Design review of a minibinder for the Guillardia theta Atg6 BARA domain-containing protein

The surface covered on this Atg6 BARA domain-containing protein was a patch of helix and loop, with hydrophobic side chains set among polar and basic ones. The binder was a 64-residue, three-helix protein. All structures and binding outcomes here were computed, and none was measured.

Target sequence: MLNKTNVINDAFHISHNDVYGTINGFRLGSIQTQPVEWDEINAAWGQTTLLLQTLASNWDFTFPHFRLVPMGSFSRIIKRDDEKCVYDLFCASDIGLSRIFGFGSFDKGMAAFLECVRALQEHVKSIDPTFSPPYRIVEHKIEELSVKLQFNTYDKWTKALKYMLTNIKWLVASSLSRRS

Starting binder: DFFEEVFAAQQQGNWEEVLKLLQAHLRKQEKLLKETGDPALRKYVKILRKHIKELKEFIKEESQ

The predicted pose of the binder on its target:
């Protein structure tokens, strides 16, 4: 029977080019030679957050340390053991010191989000040993590239986010295979 | 200008140059704060000191 349950793949289209990963046409990142407005980056984070939450739900998985709060361009991630710790998955601007040091709340949110991706990967692998996403996550880094802006370059940051989206695409594919 | 120079060094991964530029900037701001007593400048100096400390720790960790 042809299964019409490919809803996740129809609702969330992950793609990439040489520079950017995209989700539903929104670029997740920015480089100096091809800059992306924060409105678009924030929308990309919102789509990615909703997708990861949907994937976790499909696997009956609850993230042990964080709770995702998809809210479009103003999505957040909350620490379960301290609900006052609310981290942003968006940024309004990178002017002044923010431009140099990144953004405390945003950097913590991006690191926490990458940990959520890693945790879901481990859950999926425990159920399906053939699951093998292409890029290794260790702490706030994927393939040795940090997803944080603090002490980073936009080129490396954008590449890290492209790798993260690629691993999430693997999770989508695994979710579709499981459905049967 | 100063922020553009720091940003350029940052994007080259030249964290020692970033630190040098920030420290020189901090010294100028501390002198101005002593001369003016401006509360907004006092807040800025406090933030700048915090970030410089974090950068020093980052550079130390990268050298290990």
């Amino acid at each position: 029977m042809l299964n019409k349950t490919n809803v996740i793949n129809d609702a969330f289209h992950i793609s990439h080019n040489d520079v950017y990963g995209t989700i539903n046409g929104f670029r997740l990142g920015s480089i100096q030679t091809q800059p992306v407005e924060w409105d678009e980056i924030n929308a990309a984070w919102g789509q990615t957050t909703l997708l990861l939450q949907t994937l976790a739900s499909n696997w009956d998985f609850t993230f042990p340390h964080f709770r995702l709060v998809p809210m479009g361009s103003f999505s957040r991630i909350i620490k379960r053991d301290d609900e006052k710790c609310v981290y942003d998955l968006f940024c309004a601007s990178d002017i002044g010191l923010s431009r140099i040091f990144g953004f405390g709340s945003f950097d913590k949110g991006m690191a926490a989000f990458l940990e959520c991706v890693r945790a879901l990967q481990e859950h999926v692998k425990s159920i399906d040993p053939t699951f093998s996403p292409p890029y290794r996550i260790v702490e706030h880094k994927i393939e040795e590239l940090s997803v944080k802006l603090q002490f980073n370059t936009y080129d490396k940051w954008t590449k890290a986010l492209k790798y993260m989206l690629t691993n999430i695409k693997w999770l989508v594919a695994s979710s579709l295979s499981r459905r049967s | 200008d100063f922020f553009e120079e720091v940003f350029a060094a940052q994007q080259q991964g030249n964290w020692e140059e970033v630190l040098k530029l920030l420290q020189a900037h901090l010294r100028k701001q501390e002198k101005l704060l002593k001369e003016t007593g401006d509360p907004a400048l006092r807040k800025y100096v406090k933030i700048l000191r915090k970030h410089i400390k974090e950068l020093k720790e980052f550079i130390k960790e990268e050298s290990q």

Binder helix 1 lay against target R99, I100 and Y154, while helices 2 and 3 met target F101 and F151. Each step mutated the parent sequence, meaning the best binder up to that point, and was judged against it.

Step 1. With Q11W, the predicted interaction with the target suffered. In binder helix 1, Q11 had touched target Q32 and T153 and hydrogen-bonded to the Y154 backbone. Tryptophan lay against I31, Q32 and Y154 without that bond, and binder Q10 lost its bond to the target N152 backbone. Added bulk apparently did not compensate.

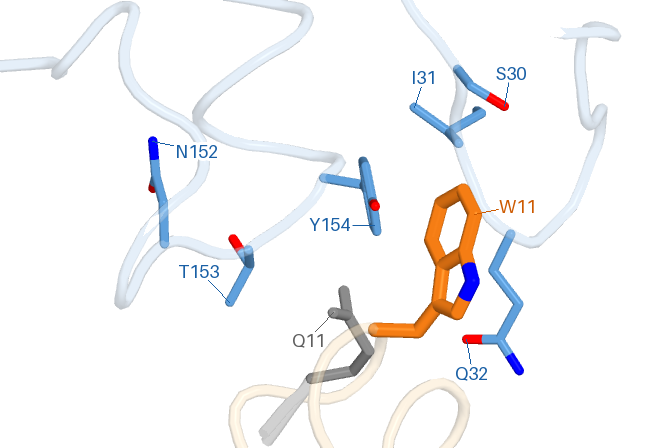
Q11W near target I31, Q32, T153 and Y154, with the old side chain gray, the new one orange and target residues blue. Here and below, any dashes link polar atoms that lie close in one sampled model; the text goes by what most predictions agree on, which may be fewer bonds.

Step 2. I'd call Q11R+L22F+I47W a heavy loser for predicted binding. The parent's Q11 had bonded to target Y154, L22 in helix 2 had touched F101, and I47 in helix 3 had no stable contact. The variant could not be placed reliably. Three larger side chains may have crowded the fit, but none was isolated.

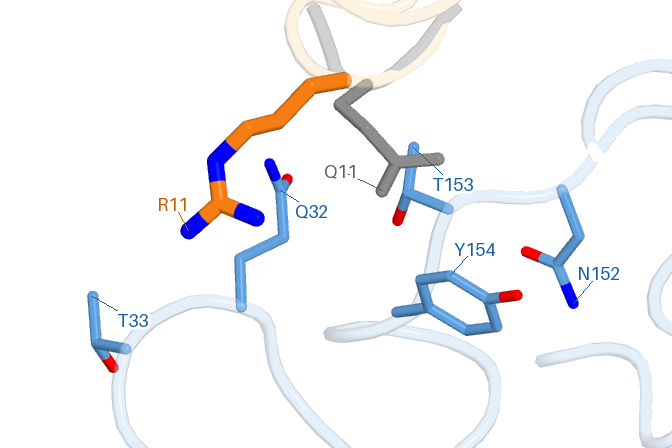
Q11R overlaid on the parent's pose, near target Q32, T153 and Y154.

Step 3. According to the structural model, F58L decreased binding. F58, in binder helix 3, had rested against target F151, and with leucine the binding position became uncertain. The smaller side chain probably covered that exposed ring less well.

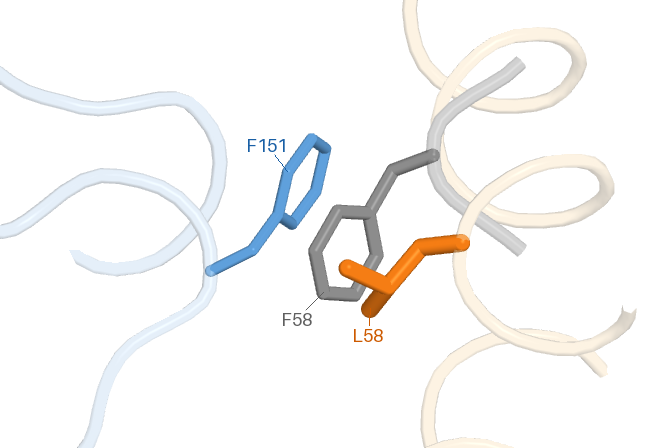
F58L beside target F151.

Step 4. With E4S+F7A+Q11L, recognition of the target was expected to continue about unaltered. Yet helix 1 gave up the E4 salt bridge to target R99, the F7 contacts with R99 and Y154, and the Q11 backbone bond. L11 did lie against Q32 and Y154, but the contacts left this tolerance unexplained. The parent sequence was kept.

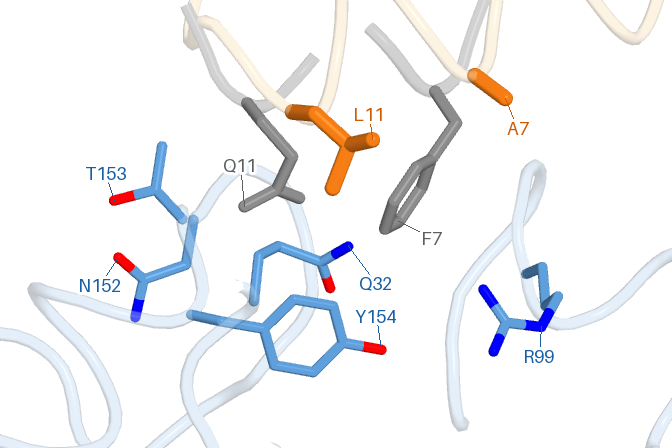
Q11L and F7A near target Q32, R99 and Y154.

Step 5. F7W+Q11L+W15S made the binder bind far worse in the prediction, with no dependable placement. F7 and Q11 had flanked target Y154, and W15 in helix 2 had covered F151 and N152. Since Q11L had been tolerated in step 4, the bulkier W7 or the missing W15 ring seemed likelier causes.

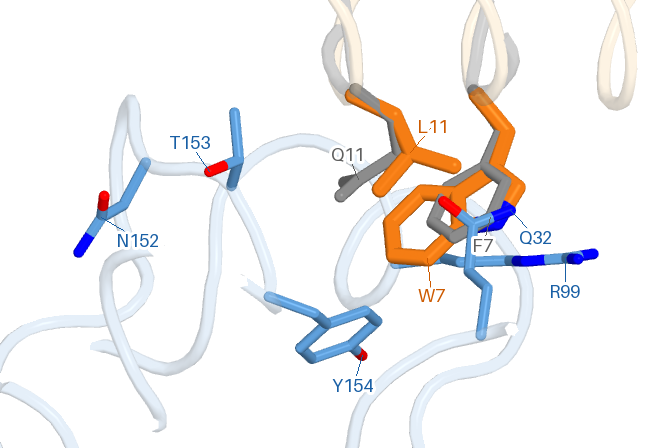
F7W and Q11L overlaid on the parent's pose, near target Q32, R99 and Y154.

Step 6. With H51Y, the modelled interaction benefited, and this variant became the parent sequence. Histidine in helix 3 had reached only target F101, whereas tyrosine also met I100, Q150 and F151. Its longer aromatic side chain appeared to bridge the two hydrophobic patches, outweighing a lost contact between binder L22 and F101.

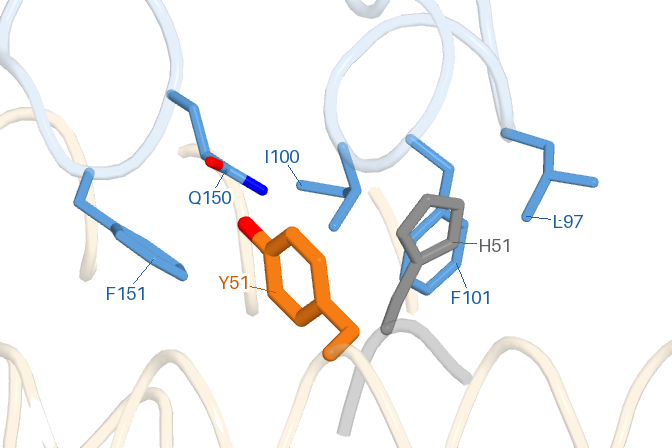
H51Y among target I100, F101, Q150 and F151.

Step 7. I'd call E4D+A9T+Q10M a predicted winner, and all three helix 1 mutations were carried forward. D4 kept the salt bridge to target R99, and position 9 still had no lasting contact. Q10 had only grazed the target, but methionine settled against I100, while binder I47 gained F101. Better nonpolar cover of I100 was a plausible cause, though not isolated.

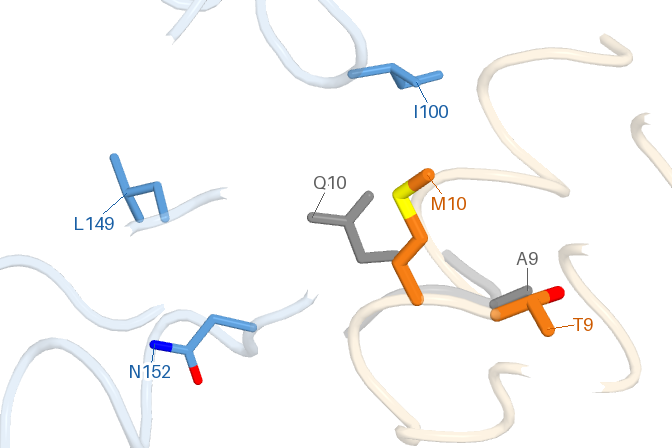
Q10M and A9T, with target I100, L149 and N152.

Step 8. According to the model, I47F left binding essentially unaffected, and it was not adopted. Both side chains touched target F101. Binder F3 gained F101 too, and Y51 traded its packing against target I100 for a backbone hydrogen bond there, changes that may have roughly balanced.

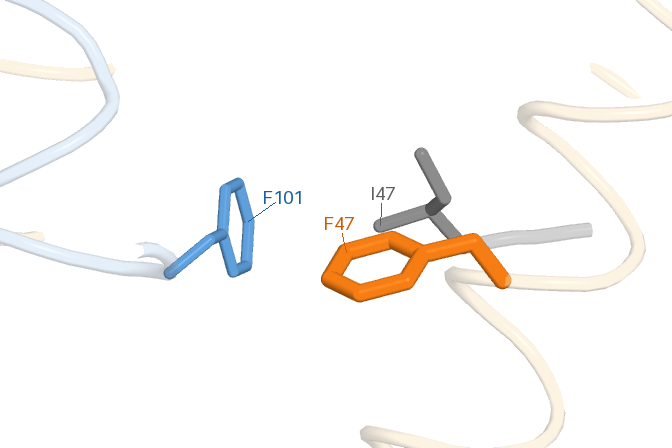
I47F beside target F101.

Step 9. With F7A+L55V, predicted recognition deteriorated sharply. F7 had spanned target Q32, R99 and Y154, while alanine only brushed R99. V55 in helix 3 still met F151, but binder W15 lost N152. F7A had been tolerated in step 4, so the shorter, less helix-friendly valine or the different surrounding mutations may have mattered.

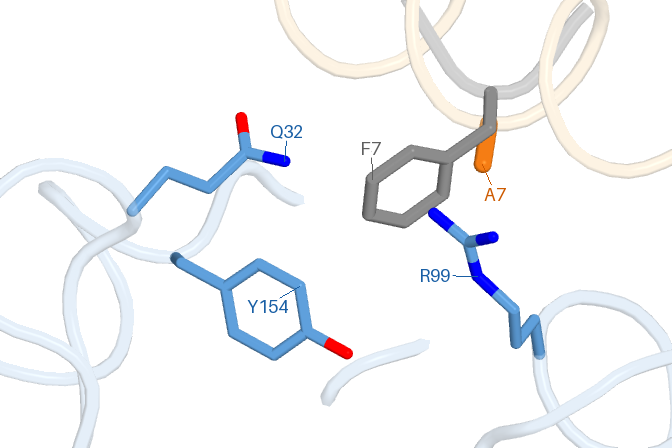
F7A near target Q32, R99 and Y154.

Step 10. S63A made no appreciable difference to computed binding, and the parent sequence stood. Neither side chain, at the end of helix 3, engaged the target.

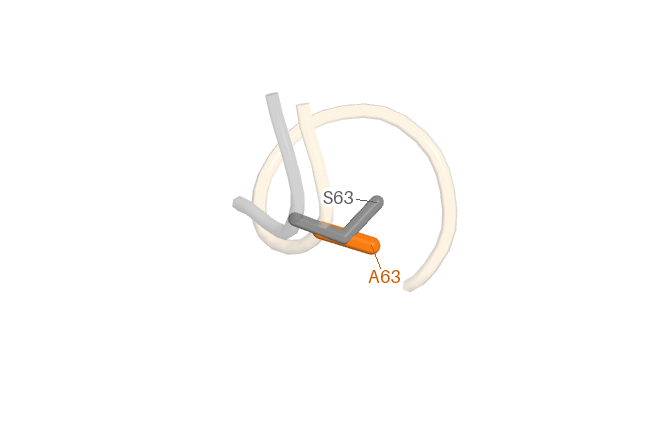
S63A, with no target residue close enough to draw.

Step 11. With Y44K+I47F, the predicted interaction benefited, giving a new parent sequence. Binder Y44 had skimmed target L97 and F101, and lysine made no stable contact. F47 met F101, with the F3 and Y51 shifts seen in step 8, and binder F7 gained I100 while L48 lost F101. As I47F alone had been neutral, Y44K seemed to matter, by itself or in combination, although the contacts did not show why.

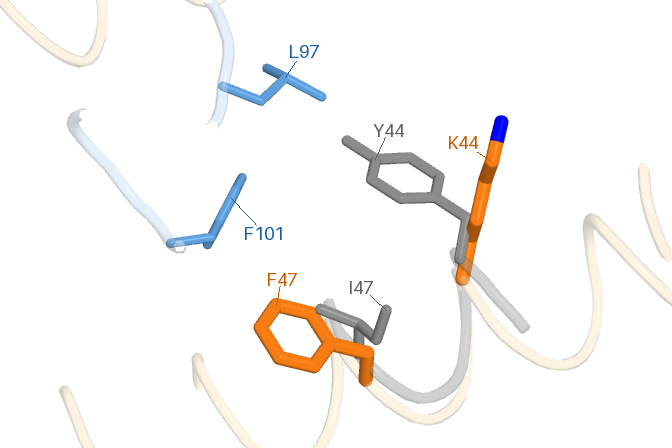
I47F and Y44K near target L97 and F101.

Step 12. I'd call E54W neutral for predicted binding, so E54 stayed. This helix 3 glutamate had hydrogen-bonded to target Q150 and touched F151. Tryptophan kept only F151, its larger surface perhaps offsetting the lost bond.

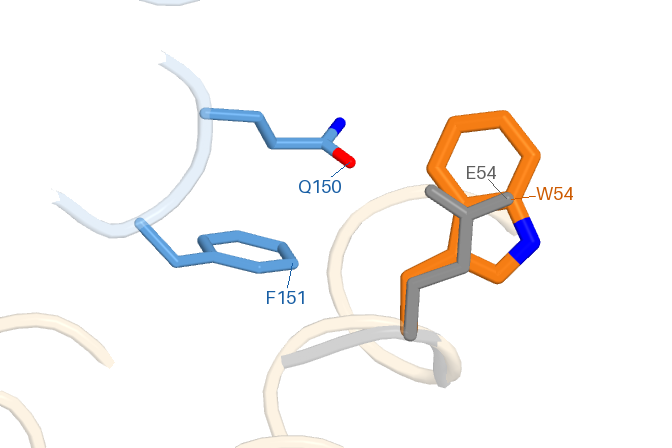
E54W beside target Q150 and F151.

Step 13. According to the model, F7Y+L41V decreased binding. Y7 kept phenylalanine's contacts with target R99, I100 and Y154, and position 41 in helix 3 remained off the interface. Binder Y51, however, lost its bond to the I100 backbone. Either the added hydroxyl or a valine-disturbed helix could have shifted the fit.

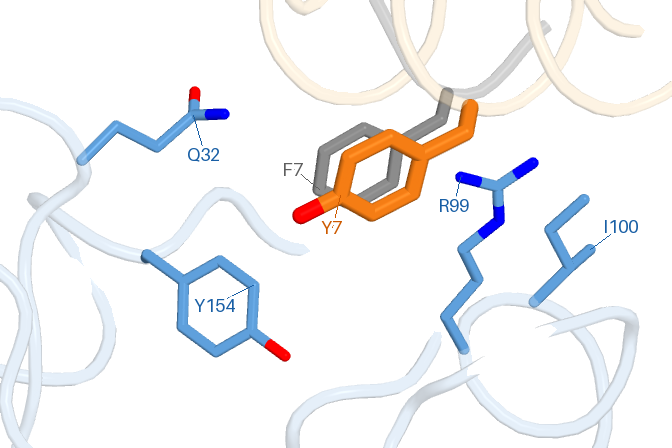
F7Y among target Q32, R99, I100 and Y154.

Step 14. With F3K+M10L+W15E, recognition was predicted to deteriorate badly, and no reliable complex emerged. Binder F3 had covered target L97, I100 and F101, M10 had met I100, and W15 had lain against F151 and N152. Replacing two aromatics with charges probably stripped cover from both hydrophobic patches, though individual effects were not separable.

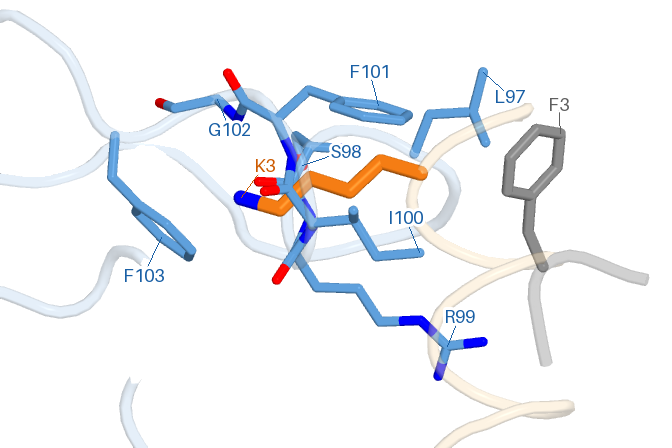
F3K overlaid on the parent's pose, near target L97, I100 and F101.

Step 15. G13M made the binder a worse partner in the prediction. Glycine, in the loop after helix 1, had only just reached target T153, whereas methionine contacted T153 and K156. The added contacts did not explain the decline; the turn may have needed glycine's backbone freedom.

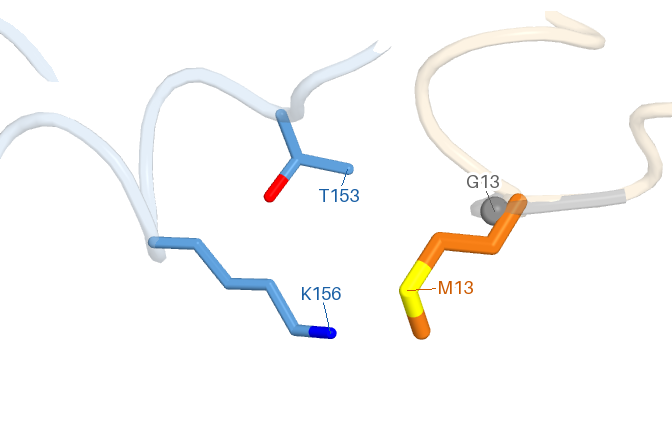
G13M near target T153 and K156.

Step 16. With E17K+K43R, the computed interaction was about unaffected, and neither mutation was kept. These positions, in helices 2 and 3, had no persistent target contact before or after, which probably explained why even a charge reversal was tolerated.

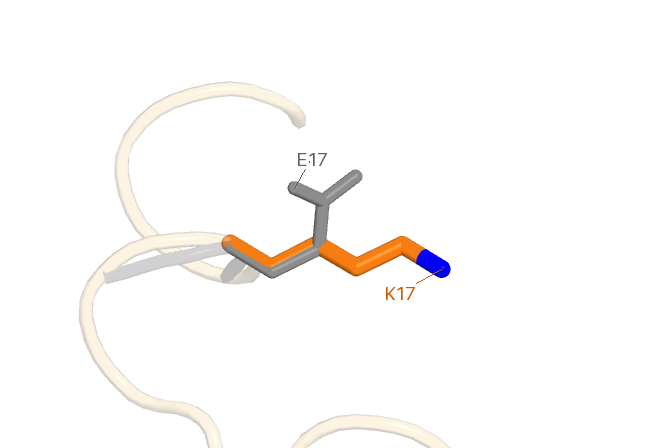
E17K, with no target residue near enough to draw.

Step 17. I'd call F47Y+Y51Q+E62D a major loser for modelled binding. Y47 kept target F101, bonded to its backbone and reached L97. Q51 also kept F101 but lost tyrosine's F151 contact and I100 backbone bond. The shorter D62 dropped the salt bridge to target K141, and binder F3 left F101 as L22 gained it. Losing the bridging ring was a likely contributor.

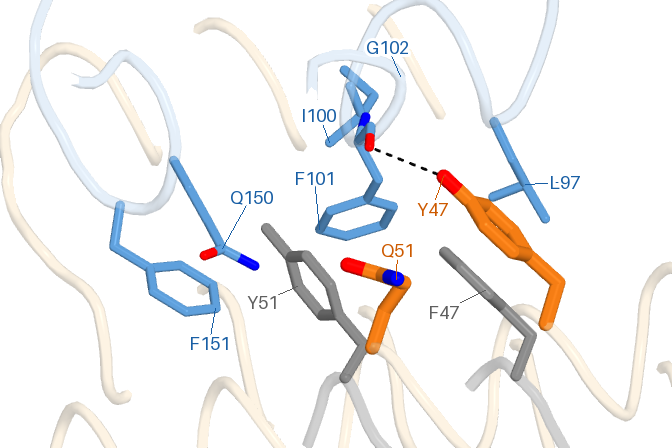
Y51Q and F47Y near target L97, I100, F101 and F151.

Step 18. According to the model, Y51K+E54V+F58V greatly decreased binding. K51 touched target F101 and hydrogen-bonded to Q150, but gave up F151 and the I100 bond. V54 kept F151 without glutamate's Q150 bond, and V58 no longer reached F151. Helix 3 had apparently lost too much cover of F151, although binder M10 now touched it.

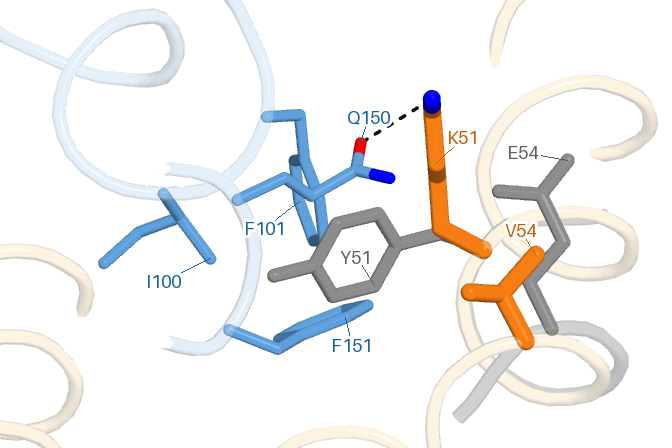
Y51K and E54V near target I100, F101, Q150 and F151.

The best design was the step 11 variant, carrying E4D+A9T+Q10M+Y44K+I47F+H51Y. It was predicted to bind far better than the starting binder, with a confidently modelled interface.

Final binder: DFFDEVFATMQQGNWEEVLKLLQAHLRKQEKLLKETGDPALRKKVKFLRKYIKELKEFIKEESQ

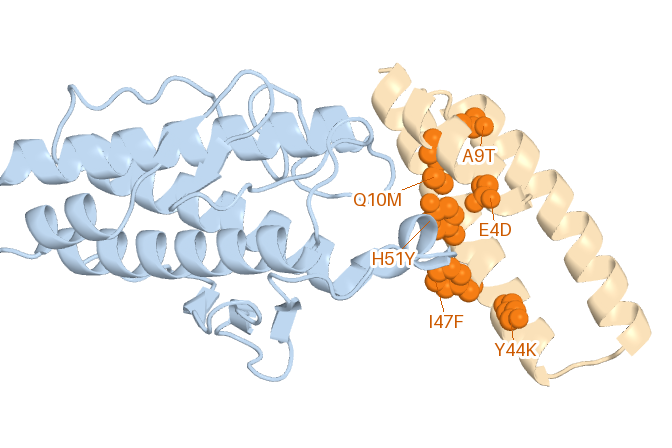
The final complex, with the target pale blue, the binder pale orange and side chains changed from the start as orange spheres.

Overall, the predictions favored nonpolar cover of two target patches. L97, I100 and F101 were covered by binder F3, V6, F7, M10 and F47, and F151 by W15, L55 and F58. Tyrosine at binder position 51 linked the patches and was the only mutation to help on its own. Large aromatics seemed best at 58 and, on evidence from combined mutations only, at 3 and 15.

Around the rim, the best design paired acidic D4 and E62 with target R99 and K141, and used Q11 and E54 to hydrogen-bond to Y154 and Q150. Those at 4, 11 and 54 could be lost without predicted cost in some variants. The predictions argued against tryptophan at 11, methionine in place of loop G13, and smaller or charged replacements for the aromatics facing either patch.